An arginine on a helix, with a serine-bearing loop and a terminal phenylalanine nearby, marks this site on Chlorobium acylphosphatase. Our binder is a nanobody, numbered sequentially like the target. All structures and binding outcomes here are computed, not measured.

Target: MTRRVHLIVSGRVQSVGFRMFIDRAARELQLSGWVKNLTGGNVEVNAQGAAPMIDELIKRAETGPSKSQVTGISIRELEPDSSLSGFSVIF

Starting nanobody: QVQLVESGGGLVQAGGSLRLSCAASRSLSSYDEVGWYRQAPGKQRELVADILSDGSADYADSVKGRFTIARDNAKNTAYLQMNSLKPEDTAVYYCNAESADPDEGELWGQGTQVTVSS

The predicted pose of the binder on its target:
């Protein structure tokens, strides 16, 4: 079952390698979508793939890389988007 | 007005090496994360490597083992050593620097072209 999620990750999450951390995790979990820094300091993730892999991505995002301090994650379910392919850092 | 200027790109045959430099016009030490990105024609810009202020580095799987990122804060310069280059490494390479200080923000260079011929 394919899920698509939109995540907003809050905390000390920019300039700590968070985008590389998410990009690597998403590629390992065979997810498509993207990650970006938001004005104001949060990180936004759009990810699509197998439901268990989406659950694992969320779990990894809650931890973050060692220099990060995640204080919250907002999760929104979206309809799958067949045009998404690959995973990238965007701007 | 901090600026990043990339250099060291060029044309190289497959299997060759290049070393990219990213010179900052002011102190790079205030930037907690420095990264290299690349963009091939018709593709989105992708993160290739990053290095944090404590020297810890990370790489995209496609370049791991072939590329090495380093930073020299005394010279306000970051480097990307690219070995065993492949035609699929052909792209414009961009340097990026990020600070946790909101007044410093995020900086981008103008890019340097790397072309790998078979």
């Amino acid at each position: 079952m394919t899920r698509r999620v939109h995540l907003i990750v809050s905390g000390r999450v920019q300039s700590v390698g968070f985008r590389m951390f998410i990009d690597r995790a998403a590629r390992e979990l065979q997810l498509s979508g993207w990650v970006k820094n938001l004005t104001g300091g949060n990180v936004e993730v759009n990810a699509q793939g197998a439901a268990p892999m989406i659950d694992e991505l969320i779990k990894r995002a809650e931890t973050g890389p060692s220099k990060s301090q995640v204080t919250g994650i907002s999760i929104r379910e979206l309809e799958p988007d067949s045009s998404l392919s690959g995973f990238s850092v965007i701007f | 007005q901090v600026q990043l200027v990339e250099s060291g790109g060029g044309l190289v045959q497959a299997g060759g090496s290049l070393r990219l430099s990213c010179a900052a016009s002011r102190s790079l030490s205030s930037y907690d994360e420095v990264g290299w990105y690349r963009q091939a024609p018709g593709k989105q810009r992708e993160l290739v490597a990053d290095i944090l202020s404590d020297g810890s580095a990370d790489y995209a799987d496609s370049v791991k083992g072939r590329f090495t990122i380093a930073r020299d804060n005394a010279k306000n310069t970051a480097y990307l050593q690219m070995n065993s280059l492949k035609p699929e490494d052909t792209a414009v390479y961009y340097c990026n620097a990020e600070s946790a200080d909101p007044d410093e923000g995020e900086l981008w260079g103008q890019g340097t072209q790397v072309t790998v011929s078979s």

That arginine is the target's Arg19. Each variant is built on the best design so far, the baseline, and compared with it.

## Variant 1: CDR1, CDR2 and CDR3

The E33N, D54Y, E98L variant is predicted to bind much less strongly. In the baseline, Glu33 hydrogen-bonds to the backbone of target Val16 and Gly17, Asp54 pairs with target Lys67, and Glu98 engages target Ser15, Arg19 and Asn37. The variant has no reliable pose, plausibly because three acids vanish from a positively charged site.

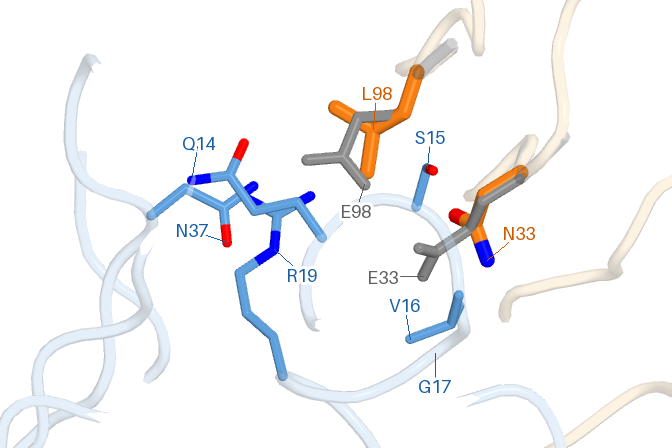
E98L and E33N overlaid on the baseline pose near Ser15, Arg19 and Asn37, with old side chains gray, new ones orange and target residues blue. Here and below, any dashes link polar atoms that lie close in one sampled model; the text counts only contacts that most of the models share.

## Variant 2: two prolines

L52P with E98P is expected to lower affinity sharply. Leu52 in CDR2 normally rests against target Val16 and Lys67. Proline constrains the backbone and cannot replace Glu98's salt bridge to Arg19, which may explain why no pose emerges clearly.

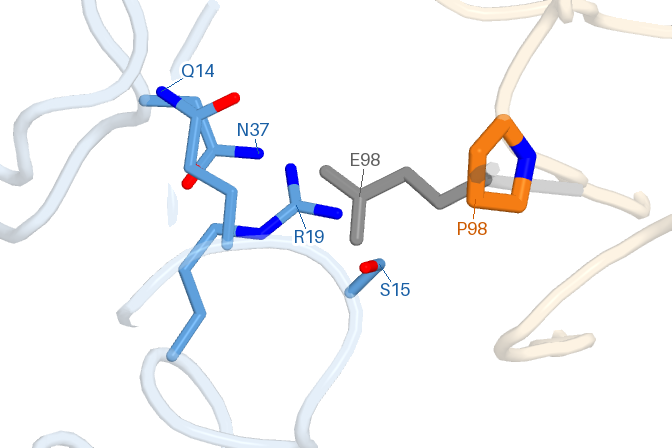
E98P overlaid on the baseline pose near target Ser15, Arg19 and Asn37.

## Variant 3: charges in CDR2

In this model, L52R and D58N appear to leave the binder far worse at binding. The pose is uncertain, but the chemistry suggests two problems: arginine brings positive charge toward target Lys67, and asparagine cannot keep Asp58's salt bridge to target Arg24.

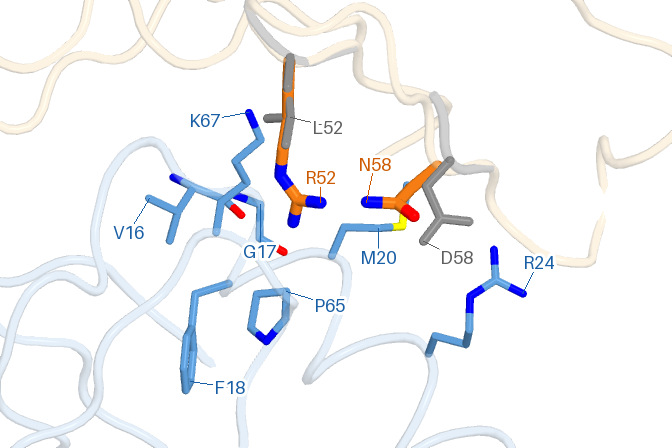
L52R and D58N overlaid on the baseline pose near target Val16, Met20, Arg24 and Lys67.

## Variant 4: positions 52 and 100

L52P and A100Y render the binder much less sticky in the prediction. Ala100 in CDR3 hydrogen-bonds through its backbone to target Ser15; the variant's contacts are unresolved. Both variants carrying Pro52 lose, though neither isolates it.

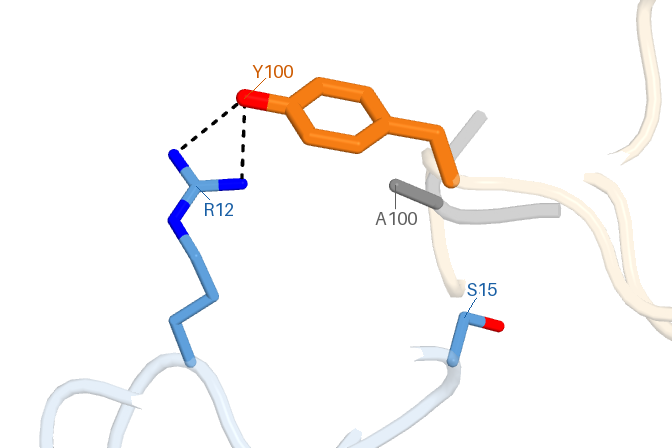
A100Y near target Arg12 and Ser15.

## Variant 5: around the serine loop

Under E33T, L52Y and A100T, interaction with the target is predicted to be disfavoured. All three original residues touch the target's Ser15–Gly17 loop. No dependable pose results, perhaps because threonine lacks Glu33's reach or tyrosine crowds Val16. The starting design remains the baseline.

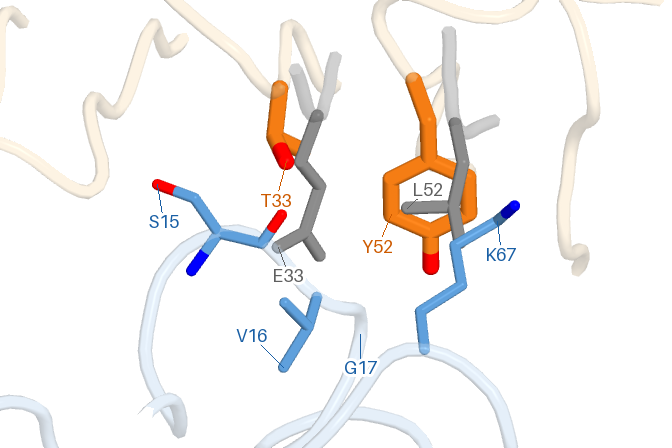
L52Y and E33T near target Ser15, Val16, Gly17 and Lys67.

## Variant 6: positions 52, 59 and 106

The binder is changed by L52I, Y59F and E106N, and a large enhancement of binding is predicted. Ile52 keeps leucine's packing on Val16 and Lys67. Phe59 only grazes target Met20 and Arg24, losing Tyr59's backbone hydrogen bond to Arg24. Asn106 in CDR3 gives up a salt bridge to Arg19 and brushes target Phe91.

Meanwhile, binder Glu33 trades its bonds to the loop backbone for a salt bridge to Arg19, Asn96 settles against Phe91, and Gln44 loses its hydrogen bond to target Ser88. This rearrangement may explain the gain, but no single mutation can claim it. All three enter the baseline.

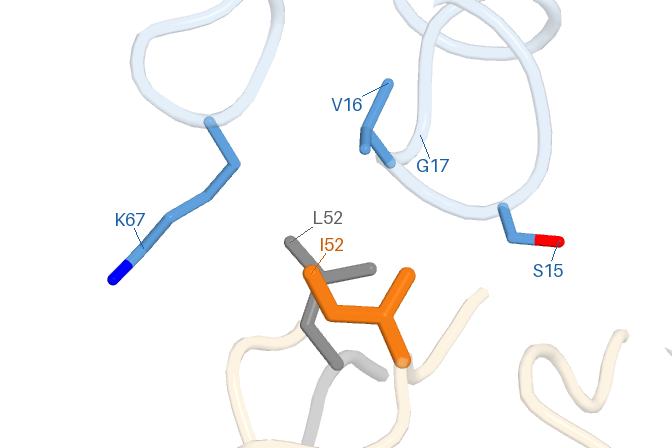
L52I near target Val16 and Lys67.

## Variant 7: within CDR3

The E98D, A100R variant is predicted to bind more strongly. The shorter Asp98 keeps the Arg19 salt bridge but drops the hydrogen bond to Asn37. Arg100 lies against Ser15, which Ala100 now scarcely reaches. The added packing may help, and both mutations carry forward.

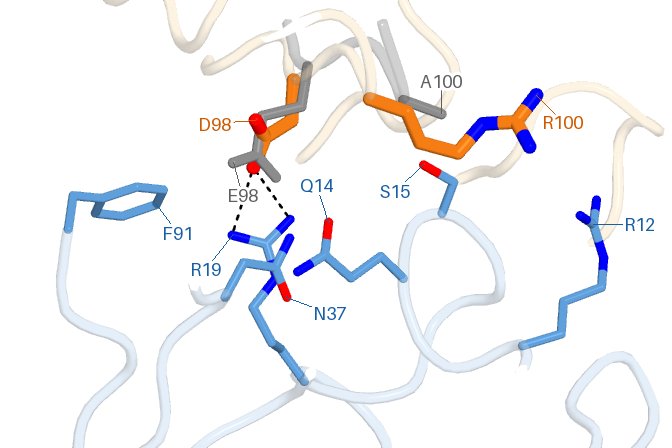
E98D and A100R near target Arg12, Ser15, Arg19 and Asn37.

## Variant 8: facing the helix

D58E with F59K is expected to lower affinity greatly. Like Asp58, Glu58 touches Met20 and pairs with Arg24, while Lys59 stays as peripheral as Phe59. Asp98 even gains a hydrogen bond to Asn37. These contacts do not explain the loss, and the baseline stands.

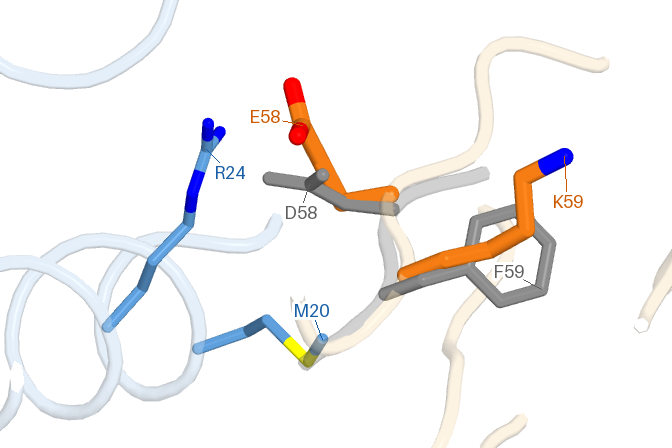
D58E and F59K near target Met20 and Arg24.

## Variant 9: three acidic residues

In this model, D54E, F59D and N96D appear to leave the binder much worse at binding. Asp59 makes a backbone hydrogen bond to Arg24, and Asp96 bridges to Arg19. However, Glu54 loses the Lys67 salt bridge, and binder positions 96 and 106 both leave Phe91. Placement of negative charge seems to matter more than quantity.

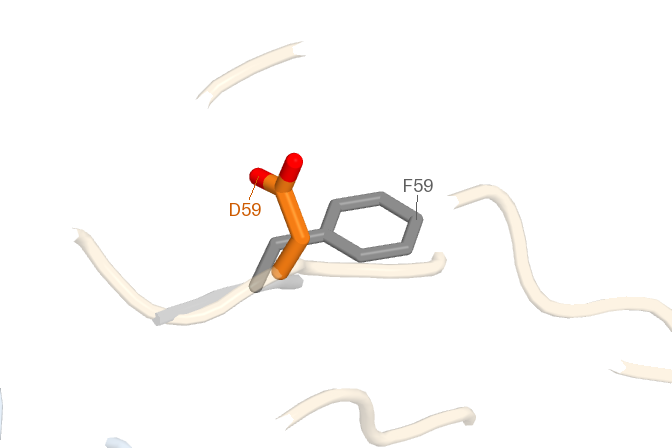
F59D, with the old binder overlaid on the new pose and no target residue close enough to draw.

## Variant 10: larger side chains

D50Q, N96Y and R100Y render the binder far less sticky, by prediction. Gln50 in CDR2 keeps Asp50's contact with Met20, and Tyr96 still meets Phe91. But Tyr100 only skims target Gln14 and Ser15, and Asn106 comes off Phe91. This looser packing may contribute. The baseline is unchanged.

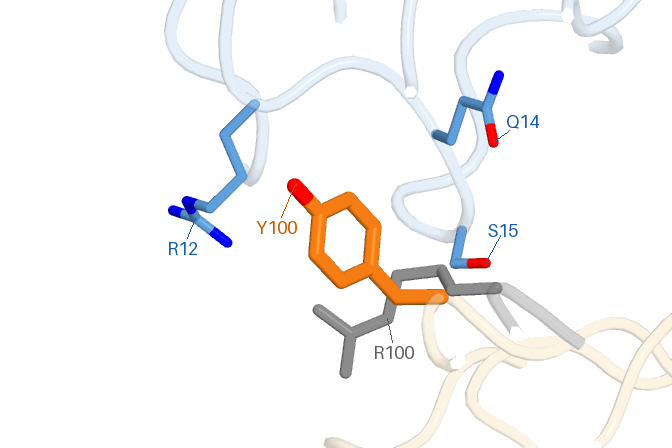
R100Y near target Arg12, Gln14 and Ser15.

## Variant 11: positions 58 and 59

Under D58E and F59A, interaction with the target is predicted to be favoured. Glu58 keeps the Arg24 salt bridge without packing on Met20, and Ala59, like Phe59, makes little contact. Only position 59 separates this from variant 8, so alanine suits it much better than lysine here. The contacts leave the reason open, though lysine's charge near Arg24 is one candidate. This becomes the baseline.

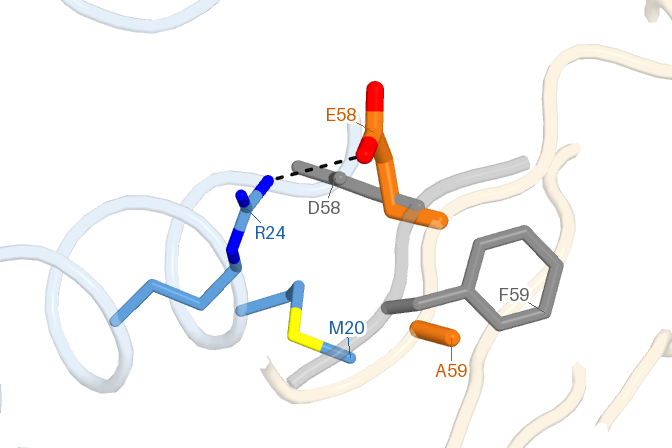
D58E and F59A near target Met20 and Arg24.

## Variant 12: two aspartates

The binder is changed by D32K and D54S, with severe impairment of binding predicted. In the baseline, Asp32 in CDR1 lies against Ser15 and Asp54 pairs with Lys67. The variant finds no trustworthy pose, possibly because it removes two acids and adds a lysine against a basic surface.

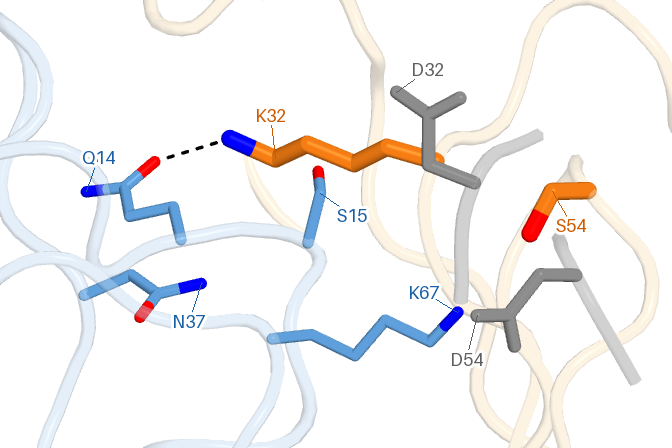
D32K and D54S near target Ser15 and Lys67.

## Variant 13: CDR2 and position 106

The I52L, S53R, N106S variant is predicted to bind far less strongly. Leu52 packs as isoleucine does, and neither serine nor arginine at 53 holds a contact. Ser106 and Asn96 both lose Phe91, and framework Asp61 loses its salt bridge to Arg24. New framework contacts, including Tyr37 with target Arg19 and Arg45 with Phe91, apparently cannot compensate.

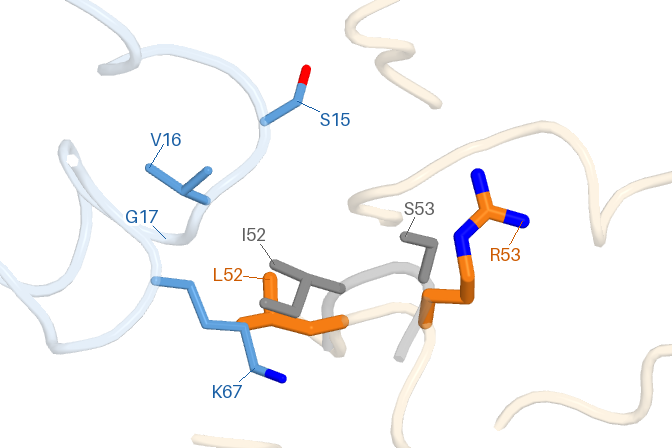
I52L and S53R near target Val16 and Lys67.

## Variant 14: positions 33, 100 and 106

E33Y, R100F and N106D are expected to lower affinity steeply. Tyrosine cannot sustain Glu33's salt bridge to Arg19, and the other mutations replace residues packed on Ser15 and Phe91. Removing Arg100's charge from beside target Arg12 brings no evident rescue, and the pose is unresolved.

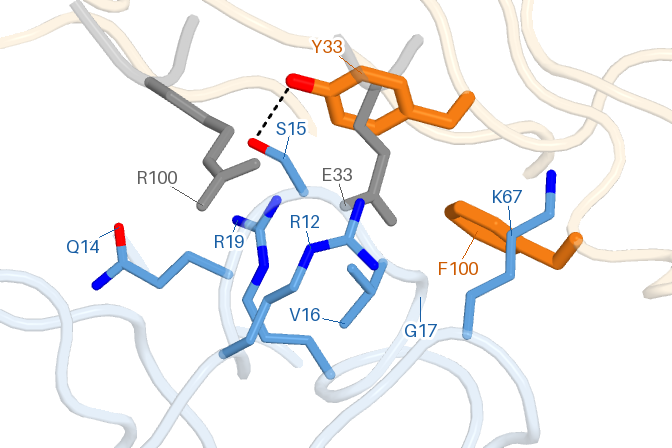
E33Y and R100F near target Arg12, Ser15 and Arg19.

## Variant 15: positions 50, 100 and 106

In this model, D50W, R100T and N106L appear to leave the binder far worse at binding. The original residues rest on Met20, Ser15 and Phe91, respectively. Tryptophan may be too bulky beside Met20, but without a credible pose the cause stays uncertain.

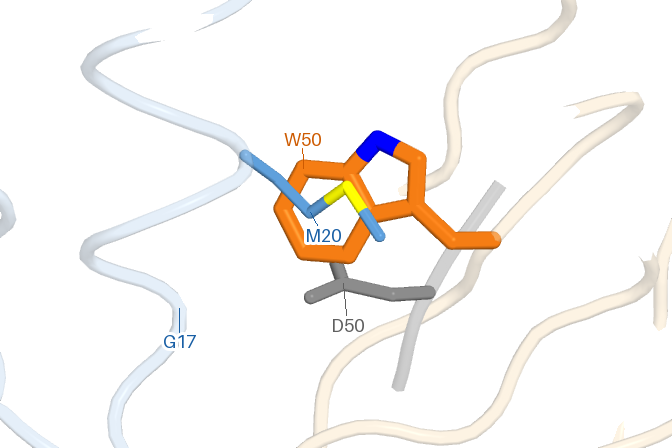
D50W near target Gly17 and Met20.

## Variant 16: two aromatic rings

E33Y and N96W render the binder much less sticky in the model. Again the acid at 33 is taken from Arg19, while a large ring replaces the compact Asn96 against Phe91. Either could account for the lack of a convincing pose.

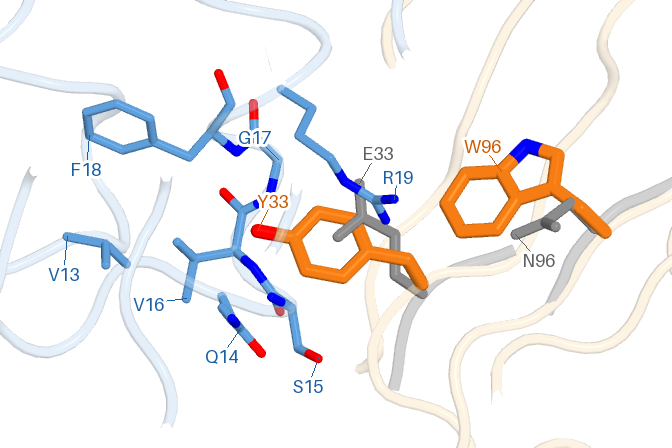
E33Y and N96W overlaid on the baseline pose near target Ser15, Val16 and Arg19.

## What the target wants

The best design is variant 11, which carries L52I, D58E, Y59A, E98D, A100R and E106N. It has a confidently modelled interface and is predicted to bind far better than the start.

Final nanobody: QVQLVESGGGLVQAGGSLRLSCAASRSLSSYDEVGWYRQAPGKQRELVADIISDGSAEAADSVKGRFTIARDNAKNTAYLQMNSLKPEDTAVYYCNADSRDPDEGNLWGQGTQVTVSS

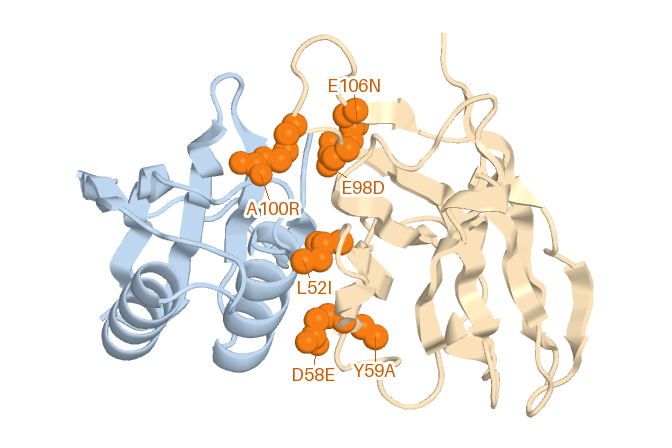
The final complex, with the target pale blue, the binder pale orange and side chains that differ from the start as orange spheres.

The predictions favour well-placed acids: binder Glu33 and Asp98 at target Arg19, Asp54 at Lys67, and Glu58 and Asp61 at Arg24.

Around these salt bridges, they favour aliphatic Ile52 on Val16 and Lys67, and framework Tyr37, Leu47 and Trp108 over the hydrophobic Met20, Val89 and Phe91. Compact, polar Asp50 sits on Met20, as Asn96 and Asn106 do on Phe91. Asp32 and the long Arg100 cover Ser15, while position 59 does well with little more than a methyl group.

They disfavour lysine at 59 and combinations that neutralise the anchoring acids, put proline at 52 or 98, or add aromatic bulk at 33, 50, 52, 96 or 100. Because those mutations come in groups, the warnings apply more firmly to the combinations than to any one residue.